User: The target is a PTS EIIB type-1 domain-containing protein from Gammaproteobacteria.

Target sequence: MVSLKSFLHHVTRPQPATTQTLTEEEREQIARLVADFGGQENIESVDACMTRLRVKVKELTRVDTEALQSEGALGVIILGQEVHAIFGKQSDALRKLLDERFRNA

Starting nanobody, numbered sequentially along the chain: QVKLQQSGGGLVQPGGSLRLSCAASESLSIFNLAGWYRQAPGNQRELVATILKNGETNYADSVKGRFTISRDNAKNTVYLQMNNLEPGDTAVYYCNLVKQRSKGLSKEYWGQGTQVTVSS

A model of the two together, with the target as the first chain:
């Protein structure tokens, strides 16, 4: 059995996740985000710009826009089958986490 | 019904400056986000600058240090100050404002577009 020993620790502030590992908090956040978009089966594609996480979905009725706002989106815009959640600077980081989750599914 | 009226574009020589204006028909306090996009012929529309309700600003790398987004709440107007203009800045510029609705939903509004041409 190999012990994971962290020789990097939070001094007084959180650190962003590395591309090599996800924290339990990030894993839980992404799971909630997937559920808010109606589940993994409801998500067709994920993209981002500087301020928006853009998710194409199969069924808009499965998307919980109030939950997305509770997760930190300033607002949610519906454009056809695309759901634009305004996460600001976090948008690309969230897109990357979602992409990695679907690649490893 | 929100209406956006743009002004301030035109023809300018390299190194020059322009200020774009986007006047809203309602108070700026009802919008979560304002931004400027641009589209050159043959290219996709790209985000240039944003200002969030909380004052956070973001800029595309290509315009950092040269462009400044701002707002004047008394005039319900969003501005893009463009300094040290280059031929690569030639495009139609669009303002975009996002209004909070209900149940987490928002609606975005677009200005009519303003041509900016930078040529020697």
């Amino acid at each position: 059995m190999v012990s994971l020993k962290s020789f990097l620790h939070h001094v007084t502030r959180p650190q962003p996740a590395t591309t090599q590992t996800l924290t339990e908090e990030e894993r839980e956040q992404i799971a909630r985000l997937v559920a808010d978009f109606g589940g993994q089966e409801n998500i067709e594609s994920v993209d981002a710009c500087m301020t928006r996480l853009r998710v194409k979905v199969k069924e808009l009725t499965r998307v919980d826009t109030e939950a997305l706002q509770s997760e930190g989106a300033l607002g949610v815009i519906i454009l056809g089958q695309e759901v634009h959640a305004i996460f600001g600077k976090q948008s690309d980081a969230l897109r990357k986490l979602l992409d990695e989750r679907f690649r490893n599914a | 019904q929100v209406k956006l009226q743009q002004s301030g574009g035109g023809l300018v020589q390299p190194g020059g400056s322009l200020r774009l204006s986007c006047a809203a028909s309602e108070s700026l306090s009802i919008f979560n986000l304002a931004g400027w996009y641009r589209q050159a012929p043959g290219n996709q529309r790209e985000l240039v600058a944003t200002i969030l309700k909380n004052g956070e600003t973001n800029y595309a790398d290509s315009v950092k240090g040269r462009f400044t987004i701002s707002r004047d709440n008394a005039k319900n107007t969003v501005y893009l100050q463009m300094n040290n203009l280059e031929p690569g800045d030639t495009a139609v510029y669009y303002c975009n404002l996002v209004k909070q609705r209900s149940k987490g939903l928002s609606k975005e509004y677009w200005g009519q577009g303003t041509q900016v041409t930078v040529s020697s």

All structures and outcomes here are model predictions, not experimental measurements.

The first mutant has V to K at binder position 98, in CDR3, where valine packs against target I77 and I86. Is it affinity-enhancing, affinity-reducing or neutral?

Advisor: Strongly affinity-reducing, by prediction. No reliable pose emerges, probably because a charged lysine suits these hydrophobic strand residues poorly. The starting design remains the template.

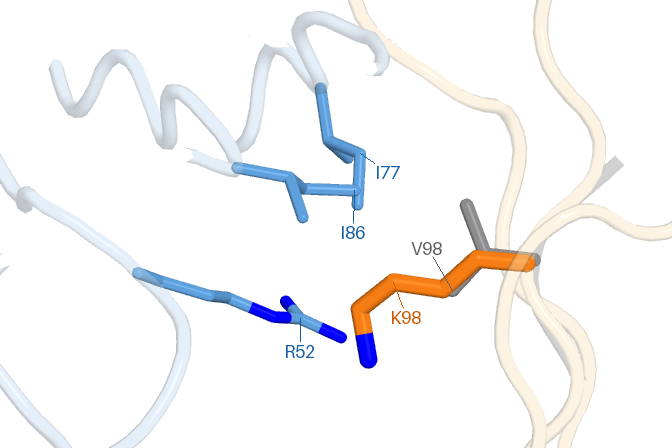
V to K at position 98, overlaid on the template's pose near R52, I77 and I86, with the old side chain gray, the new one orange and target residues blue. Each close-up shows one of several predicted models, with close polar atoms joined by dashes; some don't hold up in repeat predictions, and the text doesn't count them.

User: Characterise the effect of Q to L at position 100. This CDR3 glutamine only grazes target Q69 and L74.

Advisor: Neutral: predicted binding is about the same, so the template stays. Leucine packs against target L74, but binder N32 and L52 lose their contacts with that residue, so gains and losses may cancel.

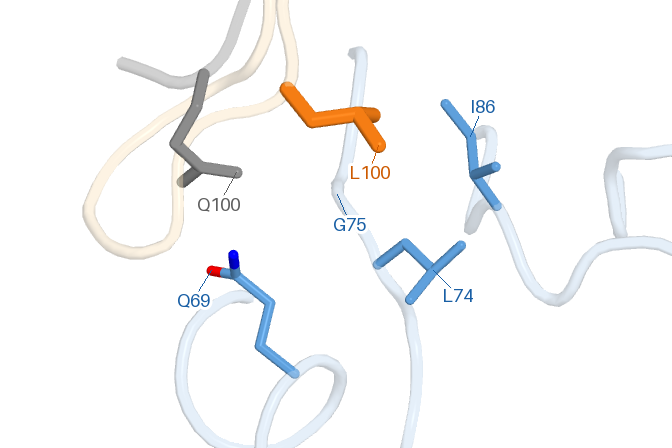
Q to L at position 100, with target Q69, L74, G75 and I86.

User: Should E to Y at position 56 keep, gain or lose binding? This CDR2 glutamate rests against target K89.

Advisor: It is predicted to lose much of its binding, with no dependable pose. The substitution removes a negative charge beside a lysine and adds bulk, and either could be responsible.

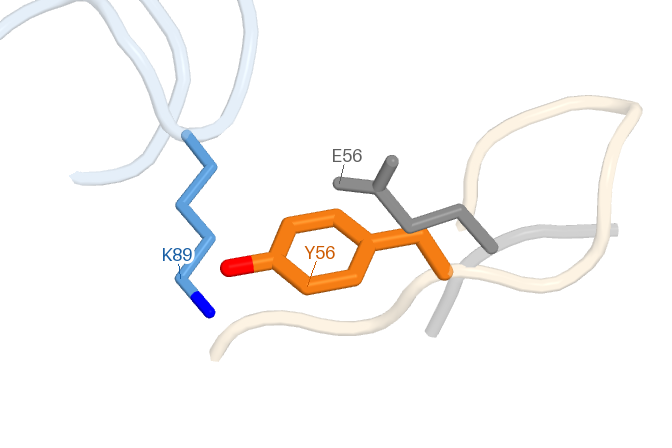
E to Y at position 56, with target K89.

User: The next mutant combines L to K at position 33 with L to R at position 105. L33 in CDR1 touches target I86, and L105 in CDR3 touches target T65 and I78. Is my colleague right that it binds more poorly than the template?

Advisor: Yes, far more poorly in the prediction, and its placement is uncertain. Both substitutions put charge on largely hydrophobic contacts, though their effects cannot be separated.

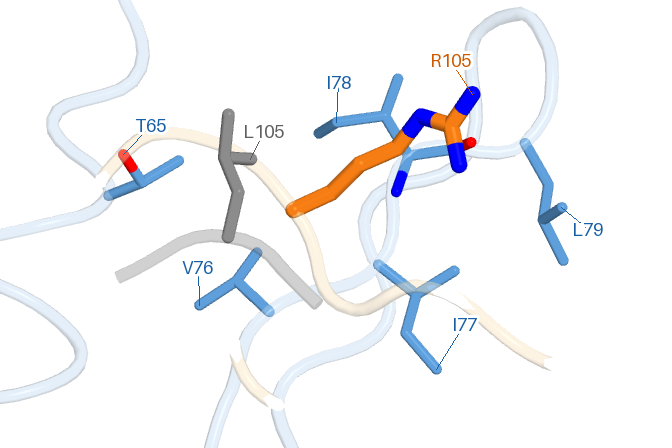
L to R at position 105, overlaid on the template's pose near target T65, V76, I77, I78 and L79.

User: Would you expect N to I at position 32 to destabilise the complex? This CDR1 asparagine hydrogen-bonds to the backbone of target L74.

Advisor: No, the complex is predicted to be much more stable. Isoleucine packs against target L74, and binder L33 gains contact with target T51. Covering the leucine with a nonpolar side chain seems worth more than the hydrogen bond. This mutant becomes the template.

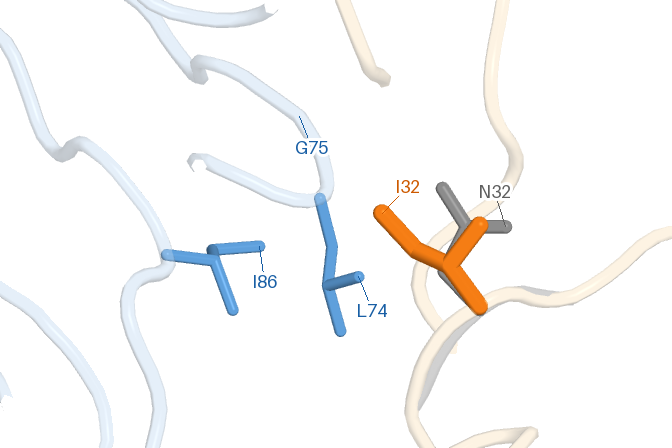
N to I at position 32, with target L74, G75 and I86.

User: How would you classify S to I at position 106? This CDR3 serine lies against target G75 and pairs backbone to backbone with target V76.

Advisor: As sharply affinity-reducing in the model, which finds no convincing pose. A branched side chain may crowd the spot where the two backbones meet.

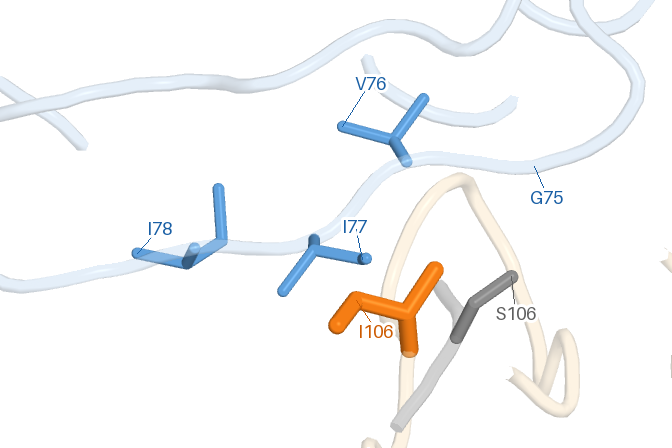
S to I at position 106, overlaid on the template's pose near target G75, V76, I77 and I78.

User: What is the effect of N to R at position 96? In the template, this CDR3 asparagine hydrogen-bonds to target R52.

Advisor: Very unfavourable: predicted binding suffers and no pose is trustworthy. The substitution likely replaces a hydrogen bond with repulsion between two arginines.

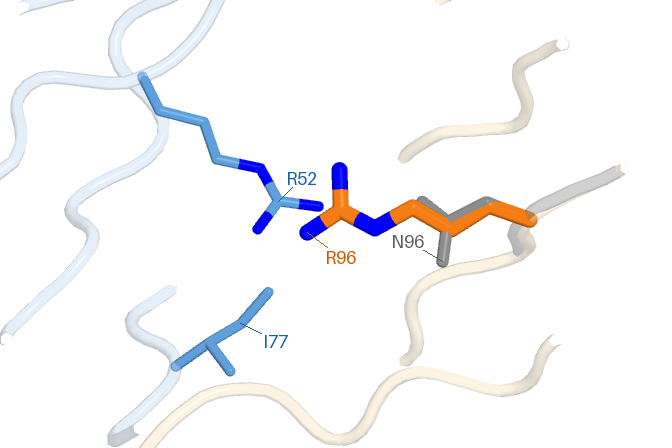
N to R at position 96, overlaid on the template's pose near target R52 and I77.

User: Take L to W at position 33 together with S to Y at position 106. L33 touches target T51, and S106 meets target G75 and V76. Is binding kept, gained or lost?

Advisor: Some is predicted to be lost. W33 contacts target T51 and R52, while Y106 moves onto target I77 and L79 and gives up the backbone pairing. Binder I32 also leaves target L74. The large rings seem to shift the interface, but neither can be blamed alone.

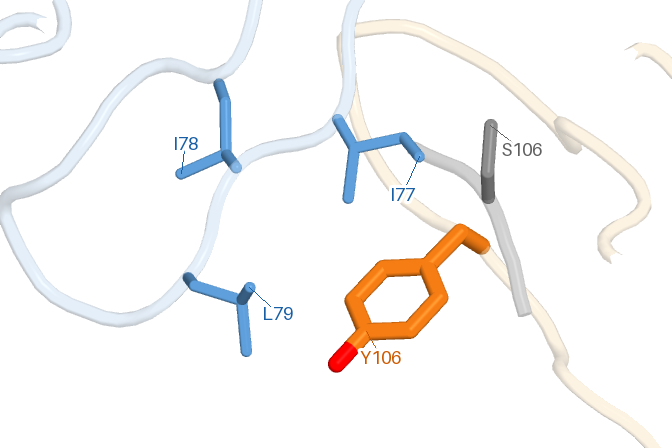
S to Y at position 106, with the template overlaid on the mutant's pose near target I77, I78 and L79.

User: I32 packs against target L74. Is it true that I to H at position 32 weakens binding?

Advisor: Yes, greatly, according to the prediction, which yields no reliable pose. Histidine, polar like the original asparagine, is probably a poorer partner for the leucine.

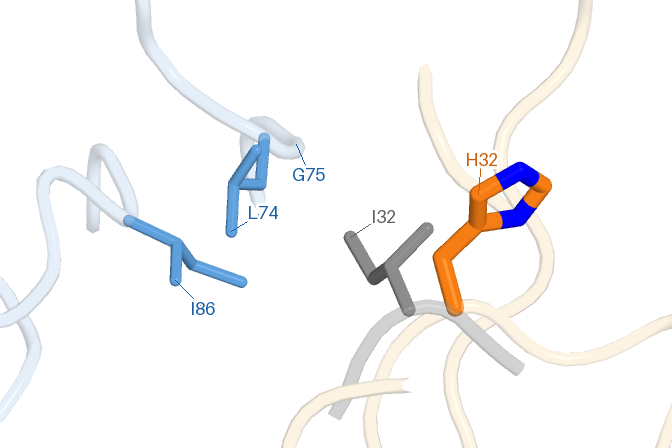
I to H at position 32, with target L74, G75 and I86.

User: Would S to A at position 106 destabilise the complex? The serine sits against target G75 and pairs with the V76 backbone.

Advisor: No, the complex is predicted to be more stable. Alanine keeps both contacts, while binder L33 gains target I86 and framework L47 gains target C49. A small side chain without the hydroxyl may fit this close approach better. This is the new template.

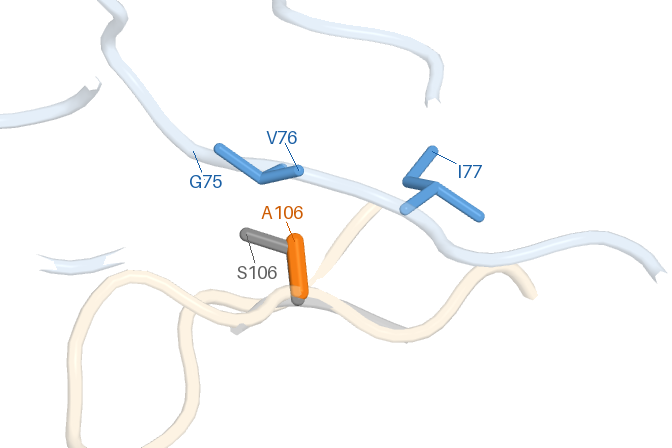
S to A at position 106, with target G75, V76 and I77.

User: Classify V to F at position 98, where valine packs against target I77.

Advisor: Strongly affinity-reducing, as modelled. Phenylalanine touches target I77 and R52, but the hydrogen bonds from binder N96 to target R52 and binder N58 to target K89 disappear. Taken with the lysine result, this suggests the site needs a side chain both compact and nonpolar.

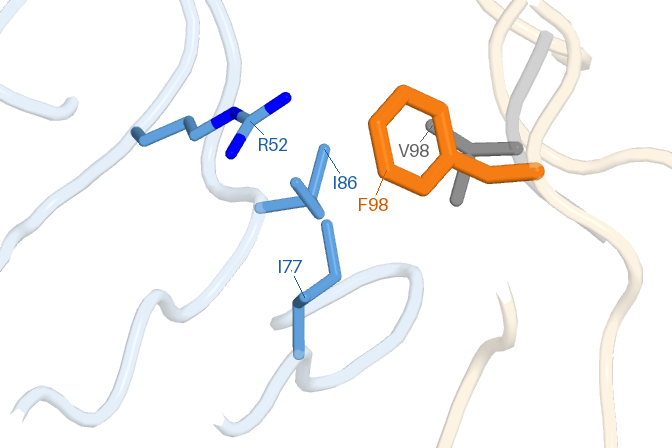
V to F at position 98, with target R52, I77 and I86.

User: Characterise T to V at position 57 combined with G to L at position 104. The backbone of T57 in CDR2 hydrogen-bonds to target K89, and G104 in CDR3 pairs with the backbone of target V76.

Advisor: Unfavourable: predicted binding declines. V57 only brushes target K89, and the L104 backbone bonds to target T65 instead of V76. Binder K103 trades target T65 and E66 for Q69. The CDR3 loop appears to shift, although either substitution could contribute to the decline.

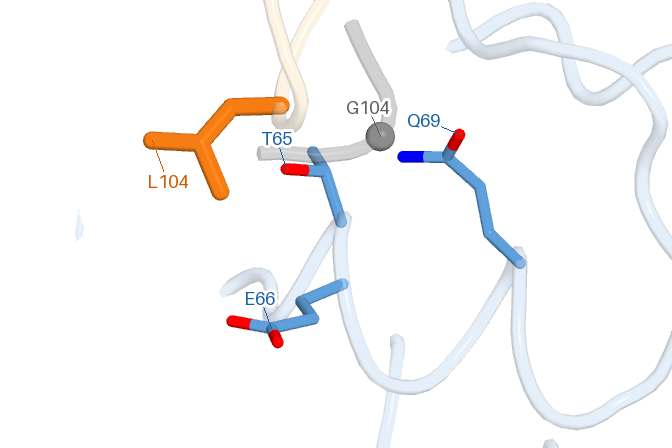
G to L at position 104, with target T65, E66 and Q69.

User: With G to Q at position 104 alone, replacing the glycine that pairs with target V76, is binding kept, gained or lost?

Advisor: A large loss is predicted. Glutamine lies against target T65 and E66, and its backbone bonds to Q69, but the V76 pairing is gone. A side chain here probably pushes the loop from the target's strand toward its helix.

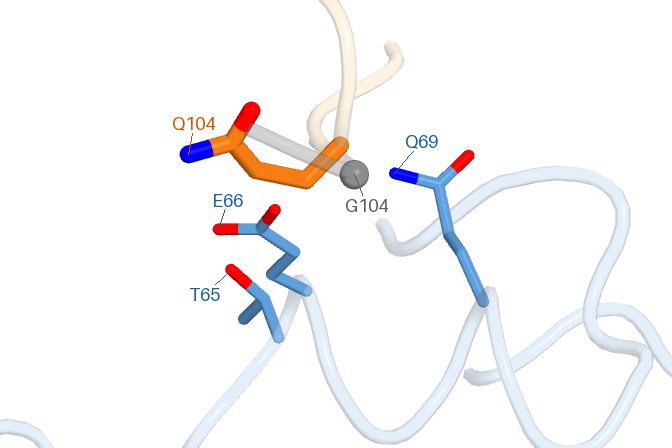
G to Q at position 104, with target T65, E66 and Q69.

User: Y59 in CDR2 hardly touches target M50. Does Y to W at position 59 bind more poorly, as my colleague thinks?

Advisor: No, predicted binding is comparable, and the template is unchanged. Tryptophan also just skims target M50, suggesting a peripheral position.

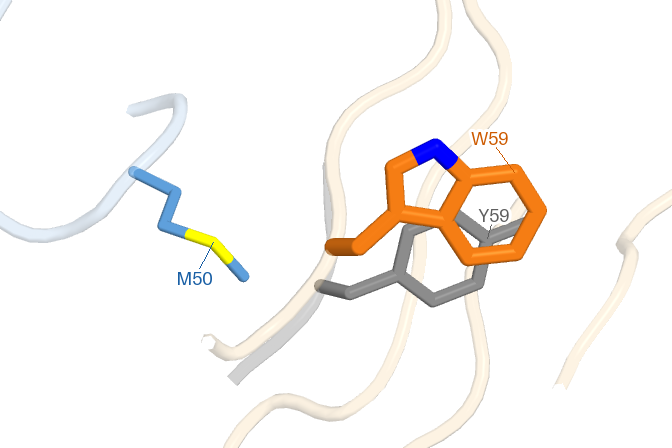
Y to W at position 59, with target M50.

User: Would K to S at position 103 plus A to W at position 106 destabilise the complex? K103 in CDR3 makes backbone hydrogen bonds to target T65 and E66 and packs against E66. A106 meets target G75 and V76.

Advisor: Yes, severely, in a prediction that settles on no clear pose. Tryptophan may crowd the backbone pairing, and serine may give up packing against the helix. This mutant cannot tell the two apart.

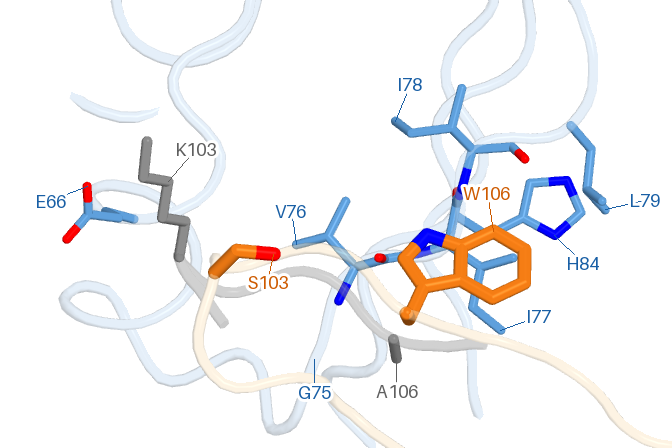
A to W at position 106 and K to S at position 103, overlaid on the template's pose near target E66, G75, V76 and I77.

User: Classify G to Y at position 104, again replacing the backbone partner of target V76.

Advisor: The prediction is strongly affinity-reducing. Tyrosine packs against and hydrogen-bonds to target E66, and its backbone bonds to Q69. As with leucine and glutamine, the V76 pairing is lost, so the loop likely needs glycine's small size or backbone freedom.

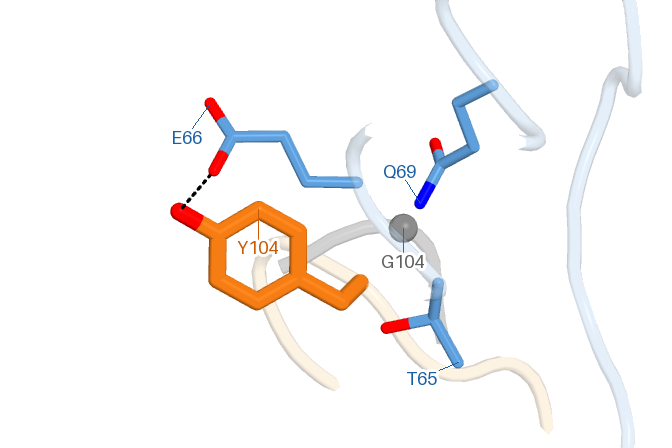
G to Y at position 104, with target T65, E66 and Q69.

User: What does A to E at position 106 do? The alanine lies on target G75 and pairs with V76.

Advisor: Predicted binding suffers badly. Glutamate keeps both contacts and adds a hydrogen bond to the target V76 backbone, yet binder N96 and N58 lose their bonds to target R52 and K89. Fitting a longer, charged side chain into this tight spot may cost more than the new bond returns.

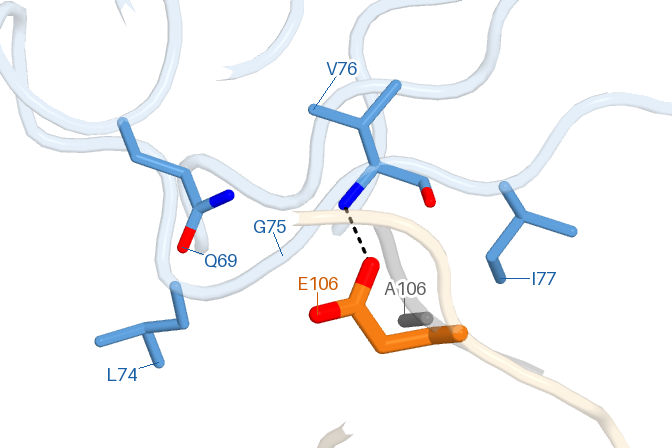
A to E at position 106, with target Q69, L74, G75, V76 and I77.

User: Should Y to R at position 59, where tyrosine grazes target M50, keep, gain or lose binding?

Advisor: It is predicted to keep it, and the template stays. Arginine makes equally little contact, which again suggests a tolerant position. Binder T57 and N58 lose hydrogen bonds to target K89 at no evident cost.

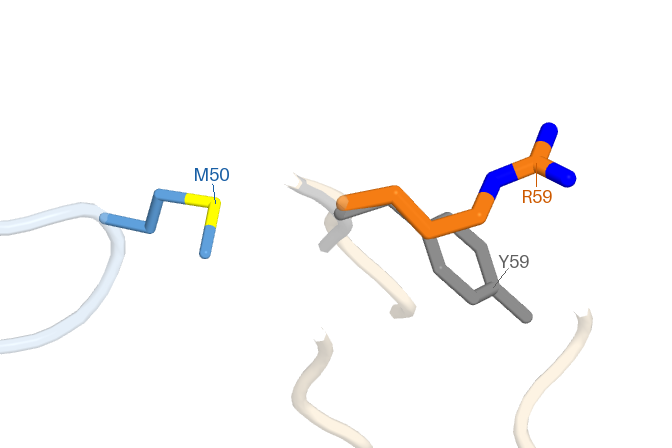
Y to R at position 59, with target M50.

User: Consider L to F at position 52 with N to D at position 54, both in CDR2. L52 packs against target T51 and L74, while N54 has no lasting target contact. Does this mutant bind more poorly than the template?

Advisor: No, it is predicted to bind more strongly, and it becomes the template. F52 keeps both contacts and reaches target G88, while D54 still makes no steady contact. Broader packing by the ring could explain the gain, but neither substitution is tested alone.

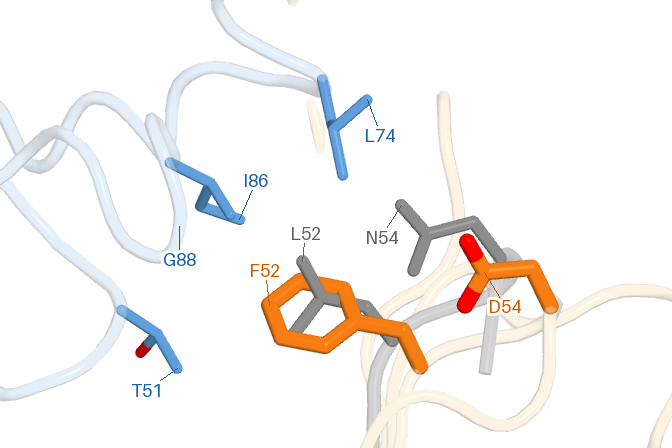
L to F at position 52 and N to D at position 54, with target T51, L74, I86 and G88.

User: Which design is best overall, and what does this target want from a binder?

Advisor: That last mutant is best, with a confidently modelled interface and far better predicted binding than the start. It carries N to I at position 32, L to F at position 52, N to D at position 54 and S to A at position 106.

Its sequence: QVKLQQSGGGLVQPGGSLRLSCAASESLSIFILAGWYRQAPGNQRELVATIFKDGETNYADSVKGRFTISRDNAKNTVYLQMNNLEPGDTAVYYCNLVKQRSKGLAKEYWGQGTQVTVSS

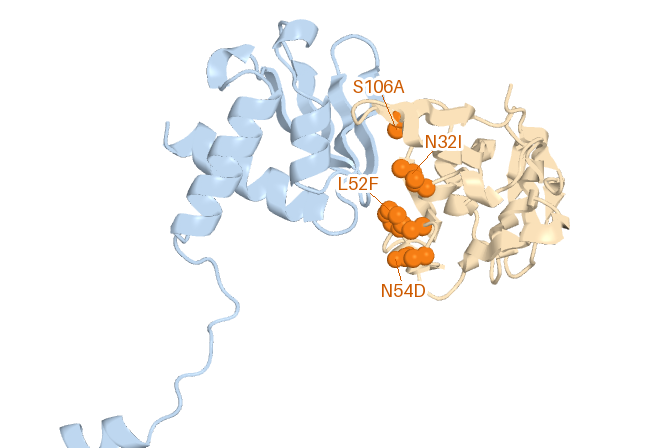
The final complex, with the target pale blue, the binder pale orange and side chains that differ from the start as orange spheres.

The predictions favor nonpolar cover for the target's hydrophobic strands: binder I32 and F52 on target L74, L33 on I86 and a compact V98 on I77. In CDR3, they favor glycine at 104 and alanine at 106, whose backbones pair with target V76, with K103 and L105 resting against the helix at target T65 and E66.

The target's positive charges are met by polar or acidic partners: binder N96 and E108 for R52, and E56 for K89. Binder position 59 tolerates change, as does 100 for leucine.

The predictions disfavor charge on the hydrophobic contacts, histidine at 32, arginine at 96, tyrosine at 56, bulk at 98 or 106, and any tested replacement of G104. New contacts seldom compensate when they displace the backbone pairing or the bond to target R52.